# Side-chain requirements of a nanobody against a sigma factor region 4 protein

The surface covered by the nanobody is largely helical. It combines a hydrophobic patch of leucines, a tyrosine next to a glutamate, a short connecting loop, and a group of charged side chains. It belongs to an RNA polymerase sigma factor 70 region 4 type 2 domain-containing protein from Mycobacteriales.

Target sequence: MSDDSAAQRERALRALPLPYSLALRLRDAGVTPDAICEYLDIDVSALAGLYRIAEAKLAAAQERPVKPSDQDAEL

Starting nanobody (VHH): QVQLQESGGGLVQPGGSLRLSCAASGFIFSNDLMSWVRQAPGEGREWVSSIALSDGKTYYADSVKGRFTIARDNVKNTLYLLMDSLKSDDTAVYYCARIPHSYDEGTSWGQGTQVTVSS

Computed backbone of the complex, before any changes:
């Protein structure tokens, strides 16, 4: 795994719409599915779909070329 | 820059109590989810409890419900974990974590404080 993998993933997470990035960060912290649903105010039946979309968006964001206008506020 | 500093750990007998503190700086206590996560030797991280800063709602893992209480002091920018009825299984390093409600920040972690429950 390249030394850049964690940085690349973090950059991609910051490019996602907030509901999806937040869901991924909660799971990364180990928050249980029931608590995630309660915090996000969603029904448990929606959780699998939310993560499927979030994972797809994350994967797409990791494969996009980085442009200066797409970088964080540092520019 | 976000800084989180845990304190209050120590050695305690089974059935005892401890209060952990997490002093926070570098962000406004607003929409973030503040969390306690623990890690015992040779094990993965285990989420313990969270409090949503926007409305004060609290969340607990089943293993600690009824024994642990998460609380906050917005004036001091400090998060607490009140631990009662401690068991040997609670022995771990306890980390404070901030899960941002923002797309331009990542999760922040403290350095941890050791809790040891032993007779």
């Amino acid at each position: 795994m390249s030394d850049d993998s964690a940085a690349q993933r973090e950059r991609a997470l910051r490019a996602l719409p907030l509901p999806y990035s937040l869901a991924l960060r909660l799971r990364d912290a180990g928050v249980t599915p029931d608590a995630i649903c309660e915090y996000l105010d969603i029904d448990v039946s929606a959780l699998a779909g939310l993560y499927r979309i979030a994972e797809a968006k994350l994967a797409a964001a990791q494969e996009r070329p980085v442009k200066p206008s797409d970088q964080d506020a540092e520019l | 820059q976000v800084q989180l500093q845990e304190s209050g750990g120590g050695l305690v007998q089974p059935g005892g109590s401890l209060r952990l503190s997490c002093a926070a700086s570098g962000f406004i206590f607003s929409n973030d989810l503040m969390s306690w996560v623990r890690q015992a030797p040779g094990e993965g991280r285990e989420w313990v409890s969270s409090i949503a800063l926007s409305d004060g709602k609290t969340y607990y893992a089943d293993s600690v419900k009824g024994r642990f209480t998460i609380a906050r002091d917005n004036v001091k920018n400090t998060l607490y974990l009140l631990m009662d009825s401690l068991k040997s299984d609670d022995t771990a390093v306890y980390y404070c974590a901030r899960i941002p409600h923002s797309y331009d920040e990542g999760t922040s972690w403290g350095q941890g404080t050791q809790v040891t429950v032993s007779s």

Residues are numbered sequentially along each chain, without an antibody numbering scheme. All structures and outcomes here are computed predictions, and none has been tested by experiment.

In the starting model, CDR1 and CDR2 gather around target E38 and Y39, while binder framework residue W47 lies against target G30, V31, T32 and A35. CDR3 covers target L18, L22 and L26 and makes backbone hydrogen bonds to target E10, R14 and R25. Each candidate is made from, and compared with, the best design so far, called the working design.

## 1. Y59H

Binder Y59, in CDR2, rests against target E38 and Y39. With histidine in its place, the modelled interface deteriorates sharply. No reliable binding pose emerges, possibly because the smaller, more polar ring cannot reproduce the packing of tyrosine.

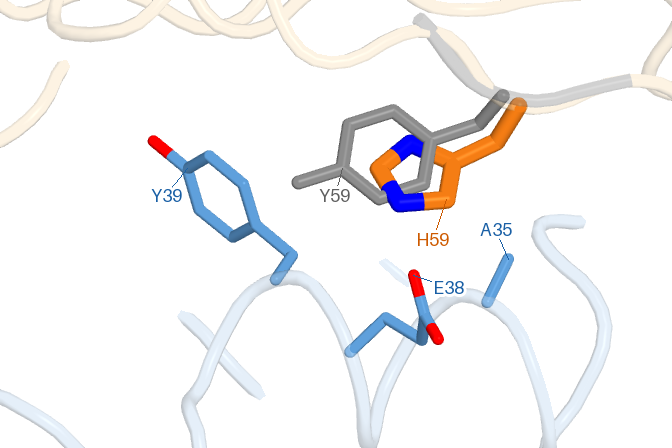
Y59H beside target A35, E38 and Y39, with the old side chain in gray, the new one in orange and target residues in blue. Throughout, dashed lines are the polar contacts of just the one model drawn; the text goes by what most predictions agree on, which may be fewer bonds.

## 2. S102M

Methionine replaces binder S102, a CDR3 residue that only grazes target L18. The candidate ranks lower. Although a longer hydrophobic side chain could in principle reach the leucine, the binder's placement is too uncertain to show such a contact.

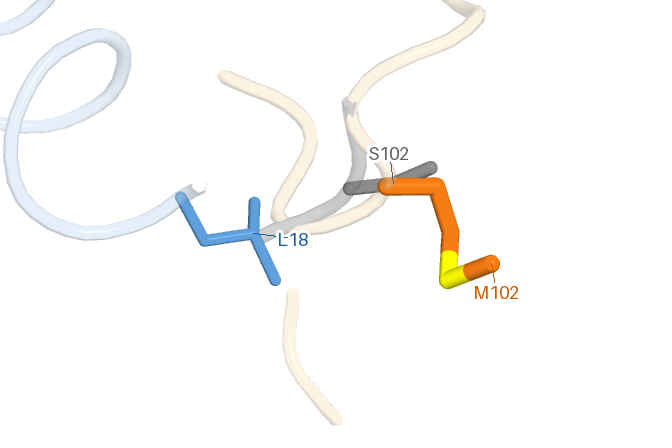
S102M near target L18.

## 3. S54I/H101L

Binder S54, in CDR2, has no consistent target contact, whereas H101, in CDR3, lies against target L18 and L22. Making both aliphatic is predicted to be deleterious. The pose is unresolved, and the loss of the polar histidine ring, a plausible cause, cannot be separated from the effect of S54I.

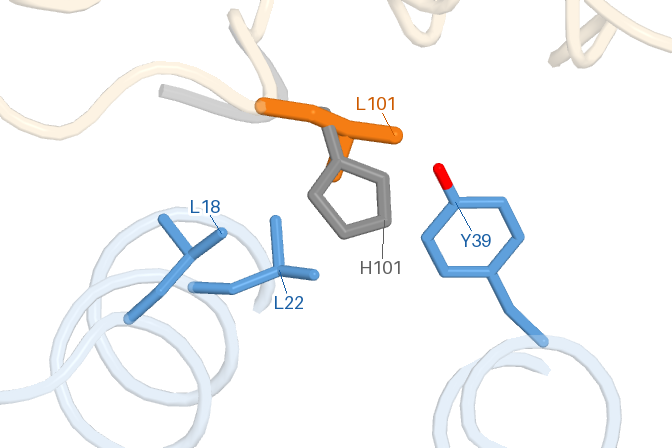
H101L with target L18, L22 and Y39.

## 4. K57A/G106Y

In CDR2, binder K57 packs against target E38 and forms a salt bridge with it, while G106 in CDR3 makes a backbone hydrogen bond to target E10. The double mutant ranks far lower and has no dependable pose. Alanine cannot supply the charge, and tyrosine may crowd the loop, so either could be responsible.

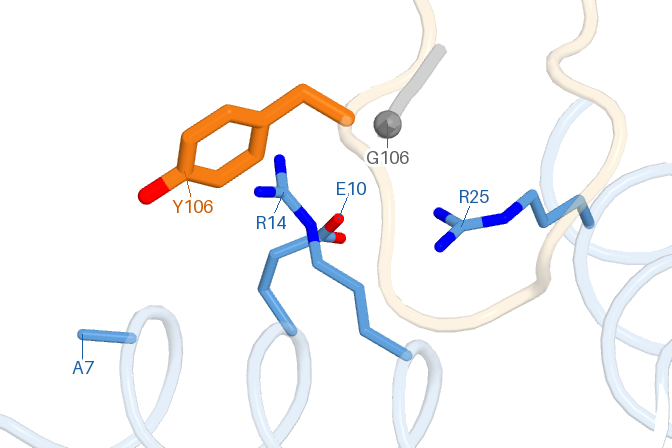
G106Y laid onto the earlier design's pose, with target A7, E10, R14 and R25.

## 5. Y59R

Arginine replaces the binder tyrosine that contacts target E38 and Y39. The mutation is predicted to be strongly deleterious, and the model settles on no clear arrangement. A positive charge near target E38 apparently does not compensate for a flat aromatic surface.

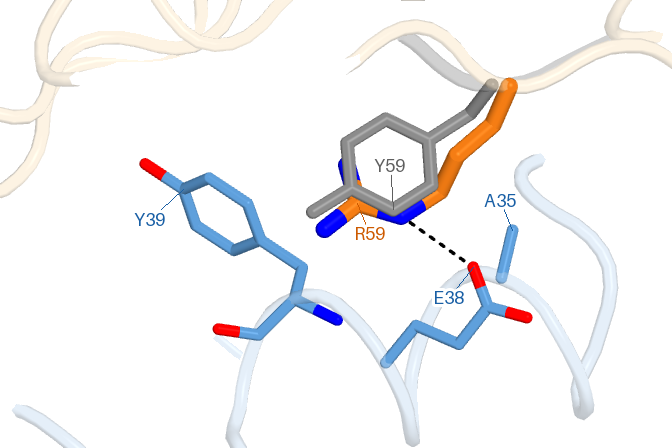
Y59R with target A35, E38 and Y39.

## 6. L33Y/S102L

Both mutations add bulk, one at binder L33 in CDR1, which sits against target Y39, and one at S102, which skims target L18. The modelled interface deteriorates greatly, leaving the docking uncertain. An extra ring beside target Y39 may overfill the site, though S102L could also contribute.

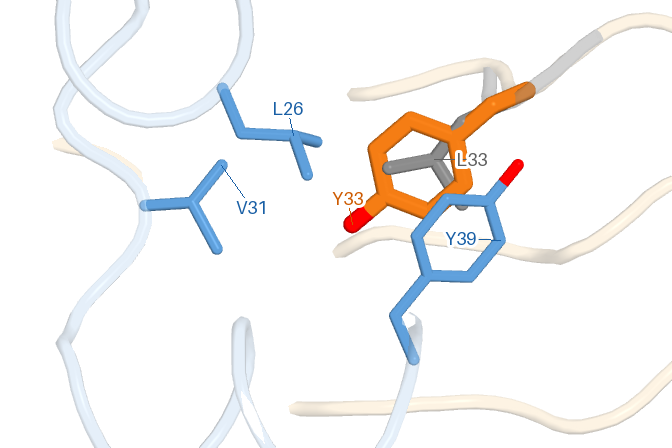
L33Y superimposed on the earlier design's pose, with target L26, V31 and Y39.

## 7. A52Y/K57Y

Two tyrosines enter CDR2, replacing binder A52, which touches target Y39, and K57, the salt-bridge partner of target E38. This candidate ranks far below the working design and cannot be placed reliably. Crowding at position 52 and loss of the charge pair are both reasonable explanations.

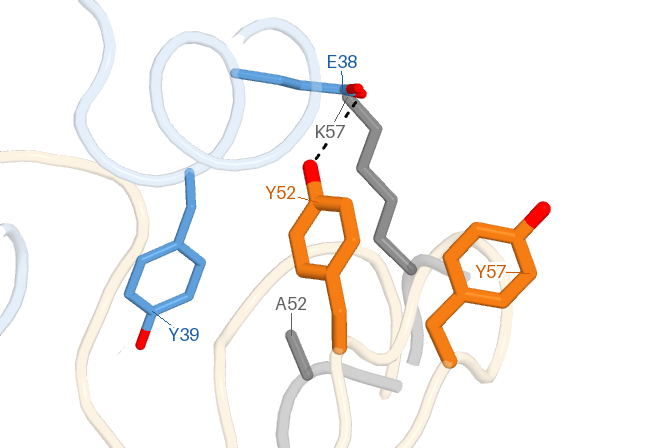
A52Y/K57Y facing target E38 and Y39.

## 8. H101R

Binder H101, which contacts target L18 and L22, becomes arginine. The modelled interface improves greatly, and this candidate becomes the working design. R101 no longer packs against target L18, but it keeps L22 and adds a hydrogen bond to Y39. Arginine probably suits this boundary because its aliphatic stem can lie along a leucine while its polar tip reaches the tyrosine.

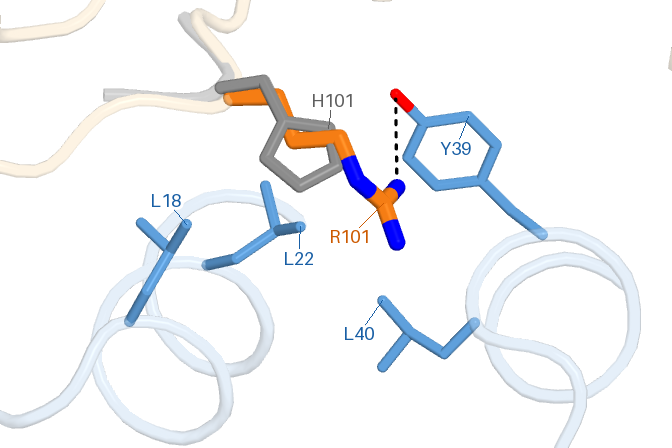
H101R among target L18, L22, Y39 and L40.

## 9. Y59L/I99L

Leucine replaces both binder Y59, next to target E38 and Y39, and I99, a CDR3 residue resting on target L26. The candidate ranks lower. The nanobody adopts a different pose, with L59 on target L26 and L99 on target L18, P19 and L22. Both leucines find hydrophobic partners, which suggests that hydrophobicity alone does not specify the original arrangement.

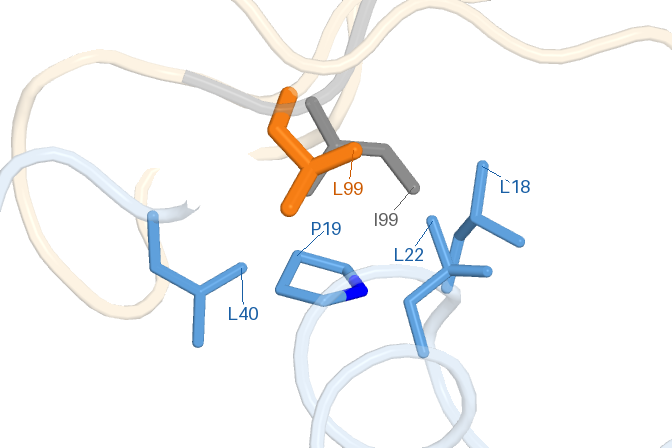
I99L with target L18, P19, L22 and L40, the old binder laid onto the new pose.

## 10. G106F/T107N

In the working design, binder G106 makes only glancing contact with target E10, R14 and R25, and its CDR3 neighbour T107 brushes R25. Together the mutations are predicted to be highly deleterious. No trustworthy pose results, perhaps because the loop has no room for a phenyl ring.

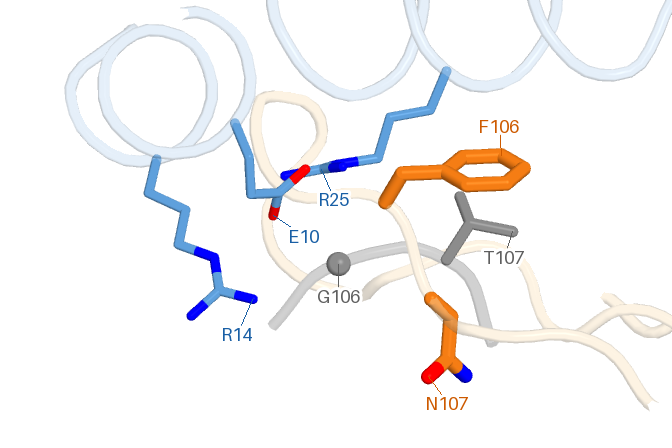
G106F/T107N laid onto the earlier design's pose, beside target E10, R14 and R25.

## 11. D32E

This mutation adds one methylene group to binder D32, a CDR1 residue in marginal contact with target Y39. The modelled interface deteriorates severely. E32 remains peripheral, but the pose shifts: binder N31 loses a backbone hydrogen bond to target Y39, and binder K57 loses its packing and salt bridge with target E38. Even a conservative substitution seems able to disturb contacts in another loop.

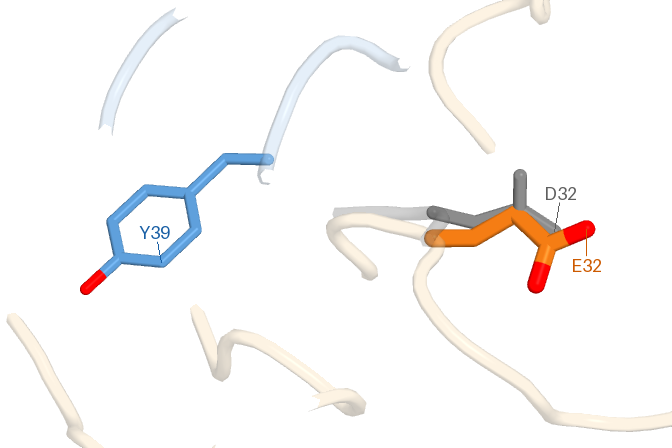
D32E near target Y39, with the old binder laid onto the new pose.

## 12. Y59R/E105P

Binder Y59 lies against target E38 and Y39, and E105, in CDR3, makes a backbone hydrogen bond to target R25. Replacing them gives a much lower-ranking candidate with no well-defined pose. Proline restricts the backbone and lacks an amide hydrogen, but Y59R, already costly alone, may be explanation enough.

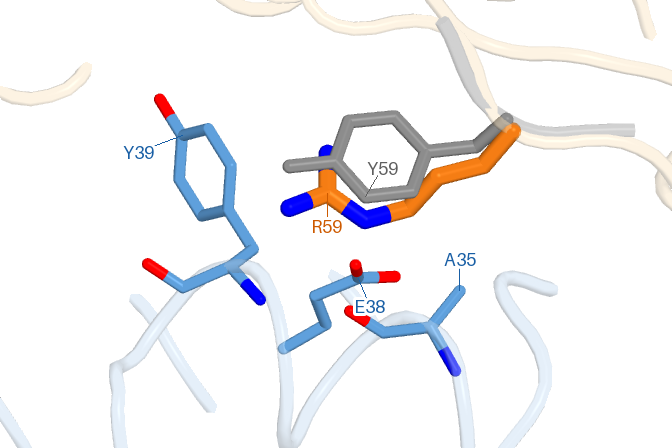
Y59R alongside target A35, E38 and Y39.

## 13. G106F

Phenylalanine is introduced alone at binder G106, which lightly touches target E10, R14 and R25. The candidate ranks far lower, and its docking is indeterminate. G106F therefore causes a large loss without T107N, presumably through bulk or by disfavouring a backbone conformation open to glycine.

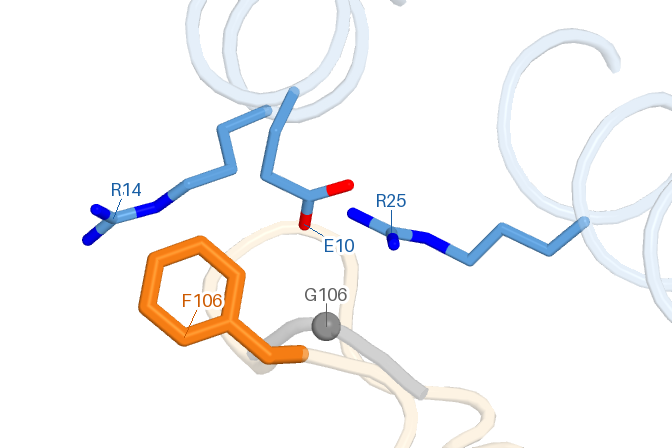
G106F with target E10, R14 and R25.

## 14. A52L/D104Y

Larger side chains replace binder A52, against target Y39, and D104, a CDR3 residue just within reach of target R14. The predicted effect is strongly deleterious, with no credible pose. As in candidate 7, space at position 52 may be limited, although neither candidate isolates that position.

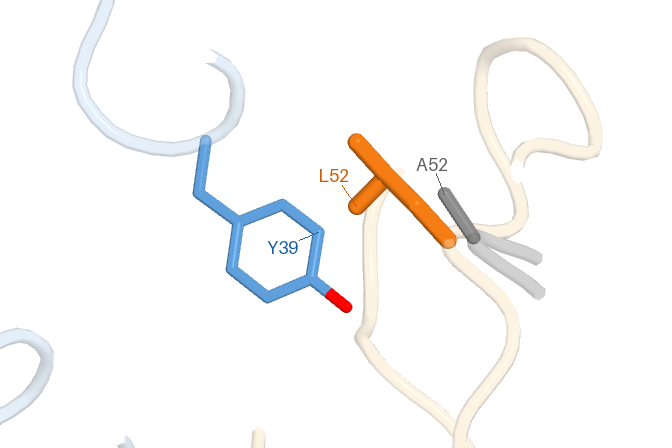
A52L next to target Y39.

## 15. F29S/S54R

Neither binder F29, in CDR1, nor S54, in CDR2, contacts the target consistently. The pair of mutations is predicted to be beneficial and joins H101R in the working design. The new residues also lack stable target contacts. Elsewhere, binder G106 regains its backbone hydrogen bond to target E10, while binder N31 loses its own to target Y39. The effect may be indirect, but the contacts do not establish its cause or which mutation matters.

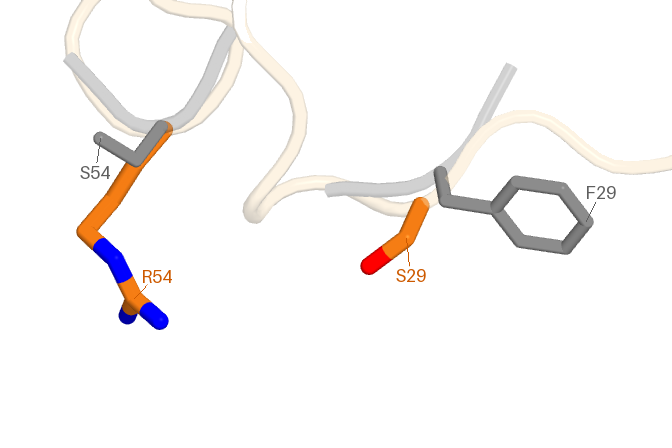
F29S/S54R, with no target residue close enough to be drawn.

## 16. R101L

Leucine replaces binder R101, which lies on target L22 and hydrogen bonds to target Y39. The modelled interface deteriorates drastically, and the binder's position becomes uncertain. Leucine offers hydrophobic surface but neither the reach nor the polar tip of arginine, which suggests that those features matter here.

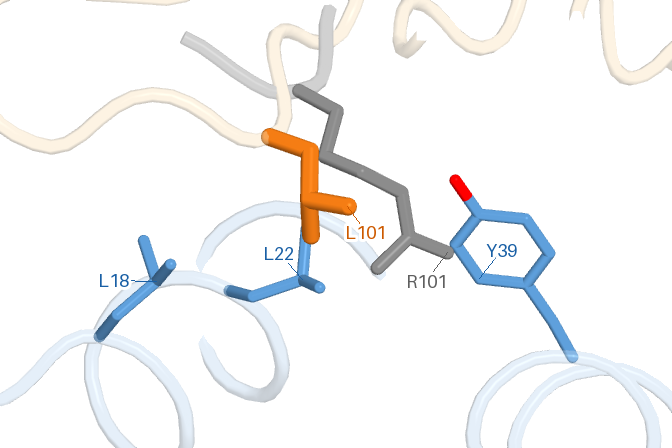
R101L with target L18, L22 and Y39.

## 17. G106N

Binder G106, with its backbone hydrogen bond to target E10, becomes asparagine. The candidate ranks much lower. N106 packs against target E10 and R14 and hydrogen bonds to R14, but the bond to E10 is gone. The new contacts apparently cannot replace the close approach or flexibility that glycine allows.

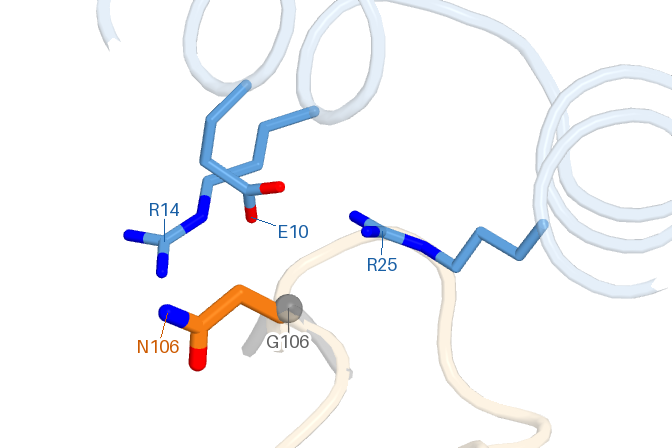
G106N beside target E10, R14 and R25.

## 18. Y59R/I99M

These mutations alter binder Y59, which meets target E38 and Y39, and I99, which covers target L26. The combination is predicted to be strongly deleterious and yields no reliable pose. This agrees with the other Y59R candidates, so the effect of methionine remains unknown.

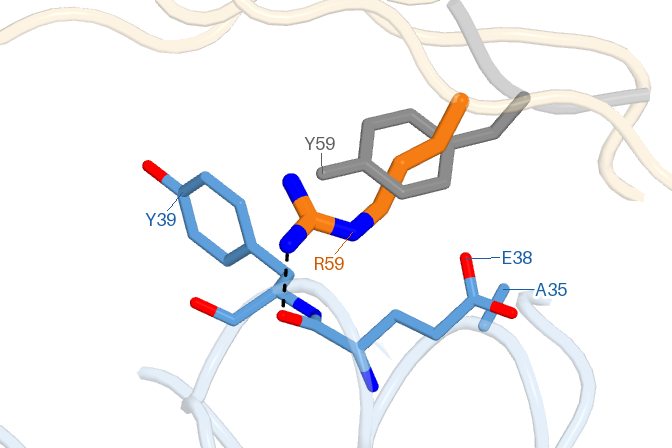
Y59R near target A35, E38 and Y39.

## What the predictions favor

The best design overall is candidate 15, which carries F29S/S54R/H101R. It ranks far higher than the starting nanobody, and its interface is predicted with moderate confidence.

Final sequence: QVQLQESGGGLVQPGGSLRLSCAASGFISSNDLMSWVRQAPGEGREWVSSIALRDGKTYYADSVKGRFTIARDNVKNTLYLLMDSLKSDDTAVYYCARIPRSYDEGTSWGQGTQVTVSS

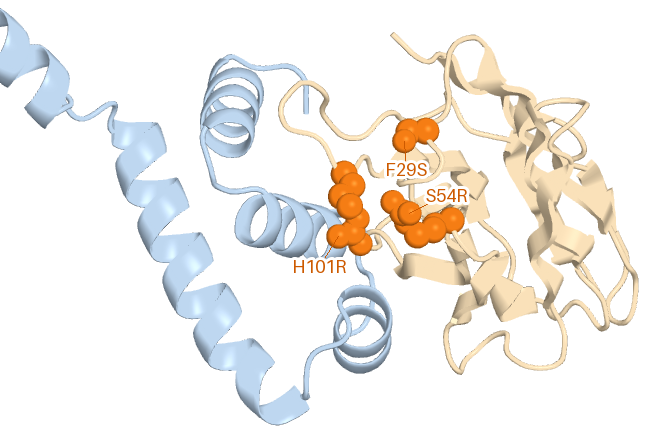
The whole final complex, with the target in pale blue, the binder in pale orange and the side chains of F29S/S54R/H101R as orange spheres.

Around target E38 and Y39, the predictions favor close packing by binder L33, a small A52 and an aromatic Y59, with K57 supplying a positive charge for the salt bridge. The clearest gain comes from binder R101, whose long, polar-tipped side chain links target L22 to Y39.

The remaining hydrophobic surface is met by aliphatic and aromatic side chains. Binder I99 covers target L26, Y103 covers target P17 and L18, and the framework tryptophans W47 and W109 lie on the target's connecting loop and A29, respectively. The charged target residues R14, R25 and E10 are engaged through backbone hydrogen bonds by binder D104, E105 and G106, and glycine outranks every alternative tried at position 106.

The predictions argue most directly against replacing binder Y59 or G106, placing leucine at position 101, or lengthening D32. Methionine at position 102 is also disfavoured, though less strongly. Added bulk at binder positions 33 and 52 and removal of the K57 charge appear unfavourable too, but that evidence comes only from paired mutations.